Designing a minibinder against an archaeal N-acetyltransferase

The target is an N-acetyltransferase from Archaea.

Target sequence: MPYRFVRARPHRDRLADLRERLDSGEIAGMDPFGEAMTTALDRARFDPETGEAIWVEEDYCSPPLAMERVEVLEDYFEDIAIVEEDVDEIVGWARIEDLPGLWDRVLEDA

Starting binder: PPLTPRERREAEVLLRHLERNIDAFWALYQAAVARGDRSPRAQAYRRFHFSNLEAFFEVEALL

The predicted pose of the binder on its target:
């Protein structure tokens, strides 16, 4: 199934709001993308050298991630790039498994 | 050449998801029309509706 390898530069001052929307289930309820987006963002990593969030997401949309970009992602991220449109899920996550979790910094700033 | 059984199953899954996307973007576009929203975001819903419809027909042609 198609998994996208995604990178995007977060608006760091907005991530707490995004976490709250994810925790409340608001985003998970946004059909058809909400469950896949929530699963992917819950596992998202952060590259401190580039300042980018990086994740792998199951997505069937054309163009990739189009619906969730206009509905949610563009409010919280800049420079959203689909690095690979069809990556193996396990391989994609393995590339970034050593990076810190995206949400680790948000919790520490509280 | 004809699709393998696995490739056919994967194409059929993709078609179901594309159909959901087609319907979802149209619903978003129609809701925007109903509220008078003519923003670039609202127009993007219409564009993406047709993008997913085109992808649907391309995949369907393989079956």
């Amino acid at each position: 199934m198609p998994y996208r390898f995604v990178r995007a530069r977060p608006h760091r001052d907005r991530l707490a709001d995004l976490r709250e929307r994810l925790d409340s289930g608001e985003i998970a309820g946004m059909d058809p993308f909400g469950e896949a987006m929530t699963t992917a963002l819950d596992r998202a990593r952060f590259d401190p050298e580039t300042g980018e969030a990086i994740w792998v997401e199951e997505d069937y949309c054309s163009p990739p991630l189009a619906m969730e970009r206009v509905e949610v992602l563009e409010d919280y991220f800049e420079d959203i790039a689909i690095v690979e449109e069809d990556v193996d899920e396990i391989v994609g996550w393995a590339r970034i498994e050593d990076l810190p979790g995206l949400w680790d910094r948000v919790l520490e700033d509280a | 050449p004809p699709l393998t059984p696995r490739e056919r199953r994967e194409a059929e899954v993709l078609l179901r998801h594309l159909e959901r996307n087609i319907d979802a973007f149209w619903a978003l576009y129609q809701a925007a029309v109903a509220r008078g929203d003519r923003s670039p975001r609202a127009q993007a819903y219409r564009r993406f509706h047709f993008s997913n419809l085109e992808a649907f027909f391309e995949v369907e042609a393989l079956l």

All structures and binding effects described here are computed predictions, not measurements.

The first variant, L14->E in the binder's first helix, is flagged for a possible affinity gain. Glutamate lies against target Y60 just as leucine does. Elsewhere, binder R20 gains contact with target P32, while binder N21 loses its hydrogen bond to the backbone of target Y60. These shifts do not clearly explain the gain. The E14 design becomes the current lead.

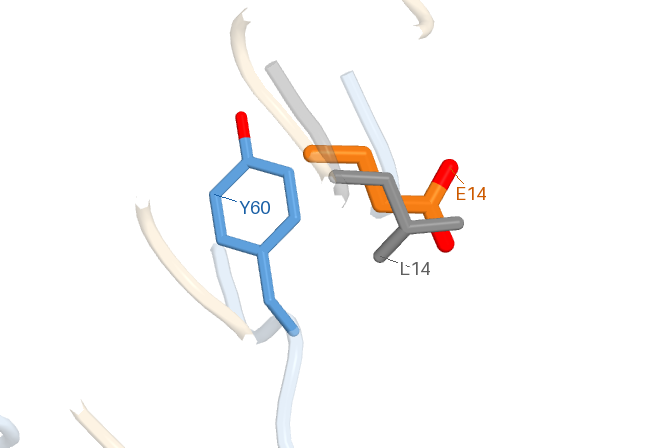
L14->E beside target Y60, with the old side chain in gray, the new one in orange and the target in blue. Each close-up shows one of several predicted models, with close polar atoms joined by dashes; a bond that most other predictions lack is treated as absent in the text.

Binding under N21->W, L28->Y and S51->Q is predicted to be badly impaired. On the target, tryptophan reaches P32, F33, Y60 and M67 as well as asparagine's partner C61, and tyrosine adds E71 to leucine's M67. Glutamine gives up serine's hydrogen bonds to target S62, and binder R20 and A24 lose contact with target P32 and M67, respectively. The added bulk may disturb the fit, but no single mutation can be blamed.

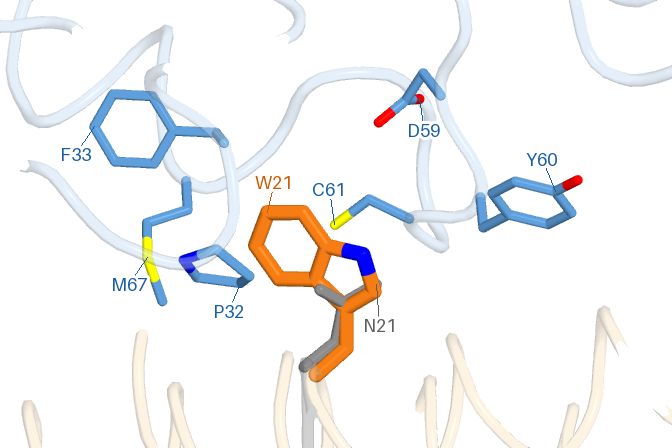
N21->W with target P32, F33, D59, Y60, C61 and M67.

The variant combining V13->L, A24->Y and Y45->F has far lower predicted affinity than the current lead. In the lead, V13 touches target M1, A24 sits against target P32 and M67, and Y45 hydrogen-bonds to target E71. The mutant cannot be placed reliably on the target, so crowding at position 24 and the missing hydroxyl at 45 are only guesses at the cause.

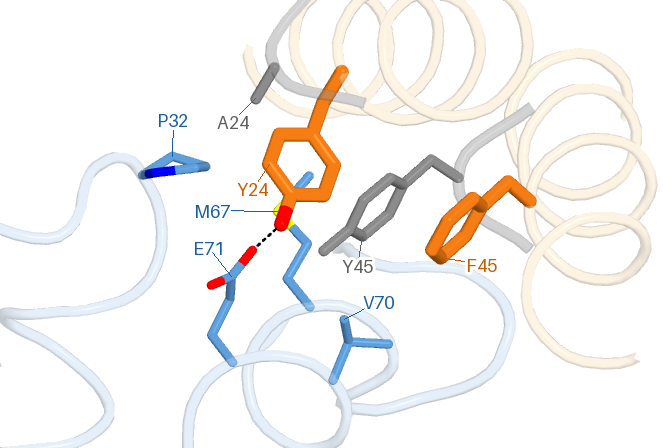
A24->Y and Y45->F with target P32, M67, V70 and E71.

For R20->I, the computed call is weaker binding. Both side chains touch target P32, so that contact does not explain it. Arginine's long, positively charged side chain may be a better match for the nearby acidic target D31.

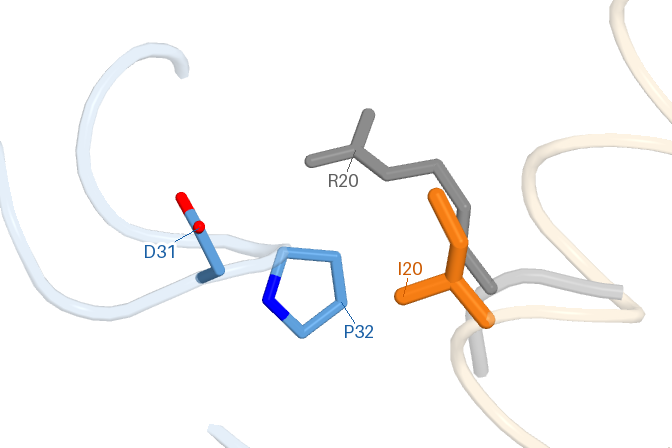
R20->I with target D31 and P32.

Given F48->Y in the second helix, binding is expected to be essentially unaltered. Either ring rests on target P63 and A66, and the hydroxyl finds no new partner. The current lead keeps F48.

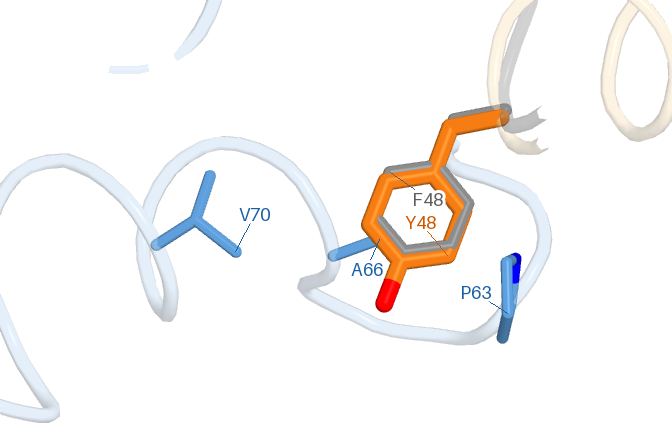
F48->Y with target P63, A66 and V70.

With L28->V, the binder is predicted to hold the target less firmly. Leucine sits against target M67, whereas the shorter valine only grazes it, and binder N21 also loses contact with target C61. Reach probably matters here, and valine is also less suited to a helix.

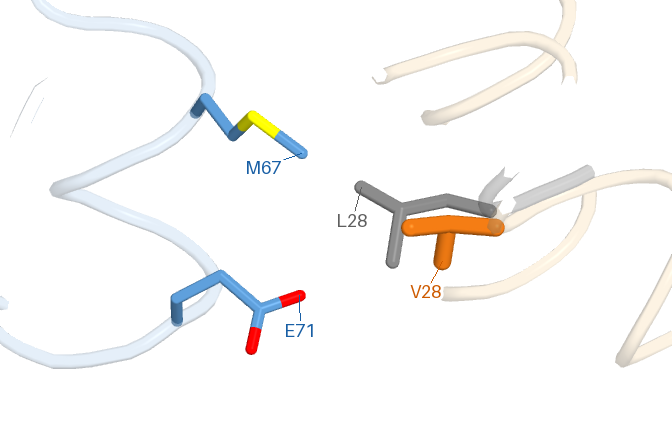
L28->V with target M67 and E71.

The prediction for F25->I flags a possible affinity gain. Phenylalanine covers target C61, A66 and M67, while isoleucine keeps only M67. Around it, binder Y45 settles against target M67 and E71, binder N21 trades target C61 for P32, and binder R20 and A24 lose target P32 and M67, respectively. The benefit may come from this rearrangement rather than from isoleucine's own packing. I25 joins E14 in the current lead.

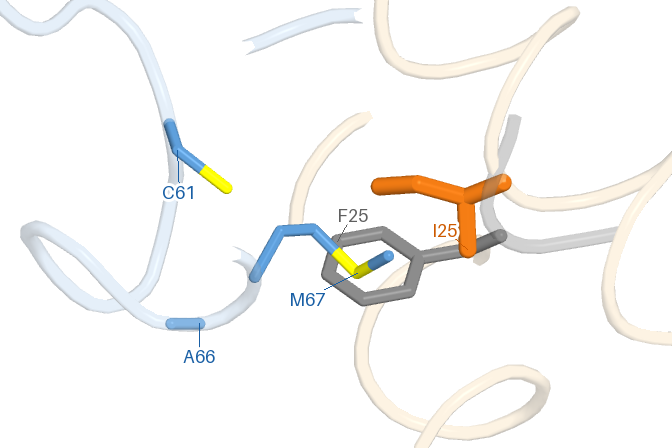
F25->I with target C61, A66 and M67.

Modelled binding under D23->E is preserved. Neither acidic side chain makes lasting contact with the target, which fits the neutral result. D23 stays.

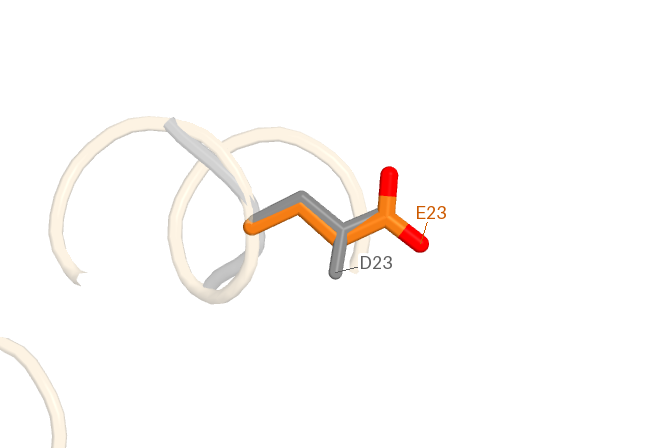
D23->E, with no target residue close enough to be drawn.

The Y45->G variant comes out far below the current lead in predicted affinity. Glycine removes both the ring that lies on target M67 and E71 and the hydrogen bond to E71. Binder R41 also loses its salt bridge with target E71, turning to target D75 and the V70 backbone, and binder N21 leaves target P32. The lost contacts probably explain the drop, and glycine may loosen the second helix too.

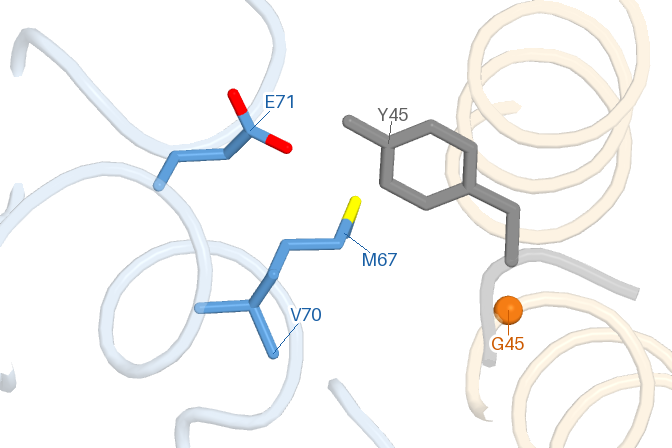
Y45->G with target M67, V70 and E71.

For E12->R, N21->Y and I25->F together, the computed call is improved binding. Position 12 has no lasting target contact with either side chain. Where N21 touches only target P32, tyrosine spans target P32, Y60, C61 and M67, linking loops to a helix. The restored F25 regains target C61 and A66. Binder R20 picks up target P32, and binder A24 and L28 pick up target M67, although binder Y45 and F48 lose M67 and binder R41 stops packing against target V70. The broad tyrosine contact is a plausible contributor, but it is not tested alone. All three mutations enter the current lead.

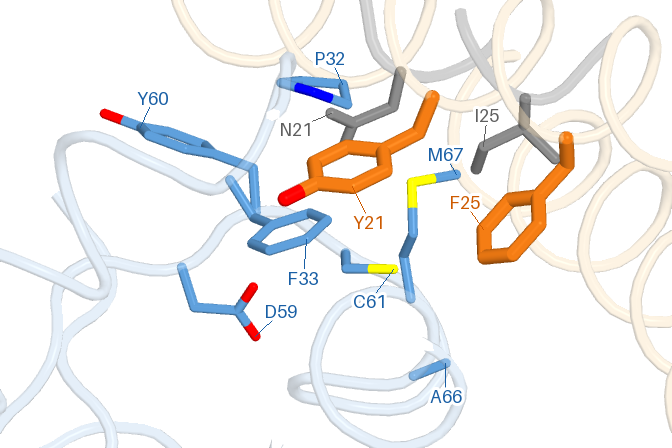
N21->Y and I25->F with target residues including P32, Y60, C61, A66 and M67.

Given Y45->N, F48->M and S51->T, binding is expected to be diminished. Asparagine loses tyrosine's hold on target E71, methionine keeps target A66 but not P63, and threonine touches target S62 without serine's hydrogen bonds. Binder R41 regains packing against target V70, but the second helix appears to lose more than it gains. The individual costs cannot be separated.

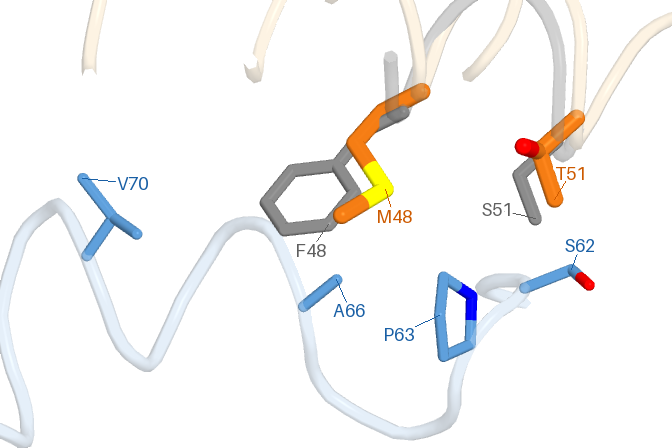
F48->M and S51->T with target S62, P63, A66 and V70.

With F48->I, the modelled binder holds the target much less firmly. Isoleucine retains target A66 but loses P63, and in the other helix, binder F25 and L28 lose target A66 and M67, respectively. Aromatic rings often stack well on proline. That would fit the earlier tolerance of tyrosine here and the loss of the proline contact with both methionine and isoleucine.

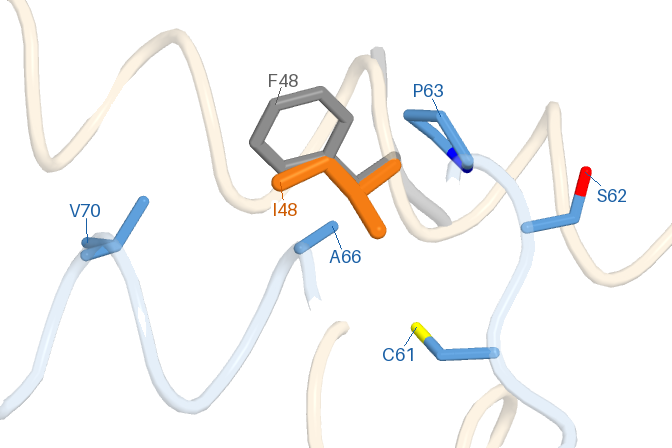
F48->I with target C61, S62, P63, A66 and V70.

The combination of L18->M, F25->W and N52->F is flagged for a large predicted affinity loss. Position 18 only brushes target Y60 either way, and tryptophan keeps target A66 and M67 but loses C61. F52 touches target C61 and S62 but cannot make asparagine's hydrogen bond to the S62 backbone, and binder S51 loses its bonds to that serine too. Covering a polar loop with a nonpolar ring may be costly, though the other mutations could contribute.

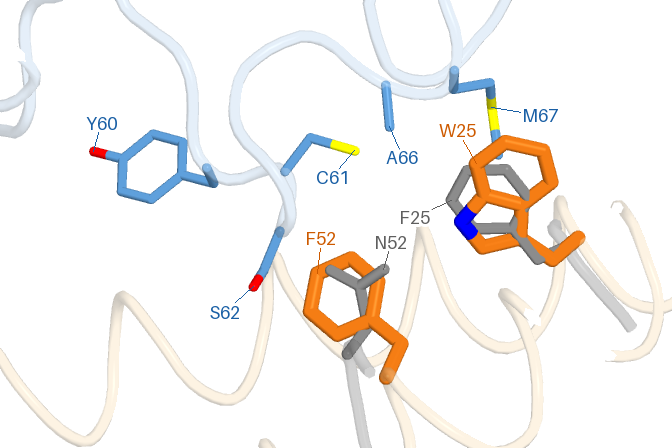
F25->W and N52->F with target Y60, C61, S62, A66 and M67.

Predicted binding under A24->L is impaired. Alanine fits against target P32 and M67, while the larger leucine keeps only M67. Farther away, target E71 loses its salt bridge with binder R41 and its hydrogen bond with binder Y45. Binder S51 swaps its bond to the target S62 backbone for simple packing, and binder E10 gains target M1. Such scattered changes suggest that bulk here shifts the whole binder.

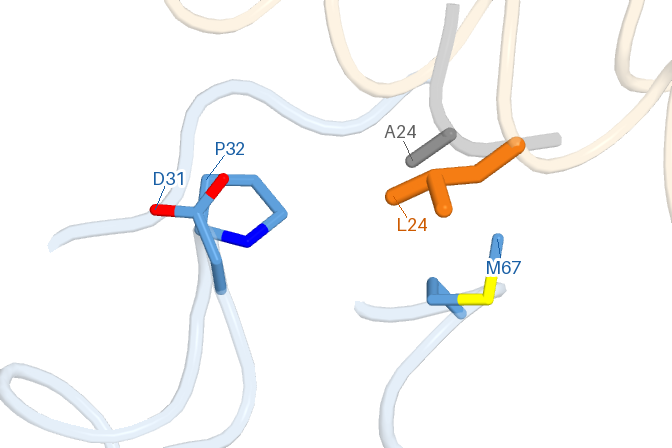
A24->L with target D31, P32 and M67.

The S51->A variant is similar to the current lead in computed affinity. Serine hydrogen-bonds to the side chain and backbone of target S62, while alanine only skims target S62 and P63. Those bonds apparently add little, perhaps because water can replace them. S51 is retained.

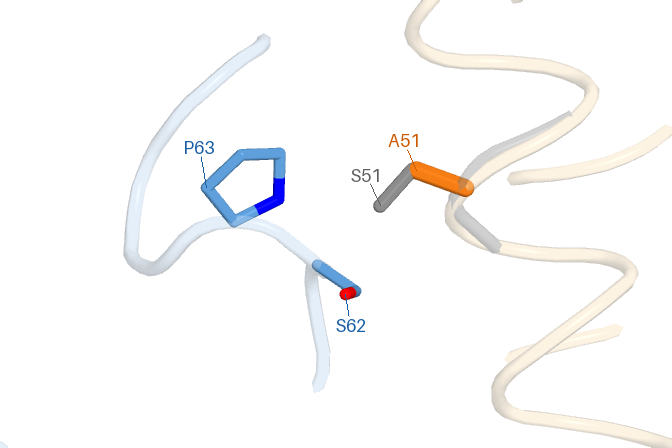
S51->A with target S62 and P63.

For A55->K, the prediction is roughly unchanged binding. Lysine reaches target S62, which alanine hardly contacts, but the extra contact brings no clear benefit and the mutation is not kept.

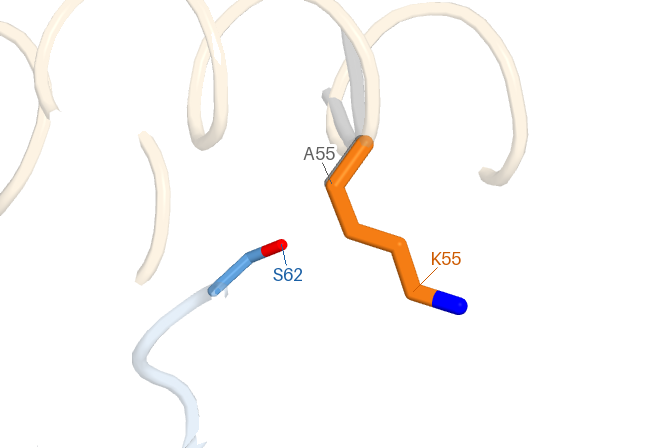
A55->K with target S62.

The best design overall is the lead established by E12->R, N21->Y and I25->F, and it is predicted to bind far better than the starting binder, with a confidently modelled interface. Since position 25 is back to phenylalanine, its net mutations are E12->R, L14->E and N21->Y.

Final binder: PPLTPRERREARVELRHLERYIDAFWALYQAAVARGDRSPRAQAYRRFHFSNLEAFFEVEALL

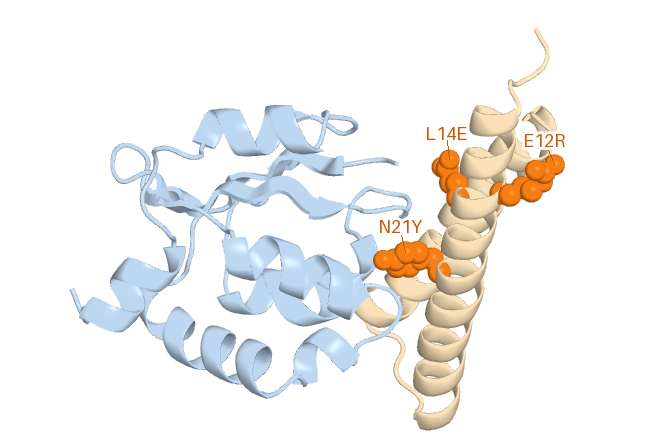
The final complex, with the target in pale blue, the binder in pale orange and the side chains that differ from the start as orange spheres.

For this target, the predictions favor a binder that covers the patch around target P32, Y60, C61 and M67 with well-fitted side chains. On the binder's first helix, that means tyrosine at 21 alongside phenylalanine at 25, a small alanine at 24 and leucine's reach at 28. Position 25 may depend on its neighbors, since isoleucine does better when 21 is asparagine. At the edges, glutamate is favored over leucine at 14, which joins binder H17 against target Y60. Arginine is favored over isoleucine at 20 and forms a salt bridge with target D31 in the final design.

On the second helix, the predictions favor an aromatic ring at 48 over target P63 and A66, and tyrosine at 45 engaging target E71 together with binder R41. Asparagine at 52 seems worth keeping for its bond to the target S62 backbone, though it is never changed alone. Alanine at 51 and lysine at 55 are tolerated. Avoid stripping the side chain from 45, losing the ring at 48, shortening 28 or enlarging 24, and be wary of adding several bulky residues at once just to touch more of the target.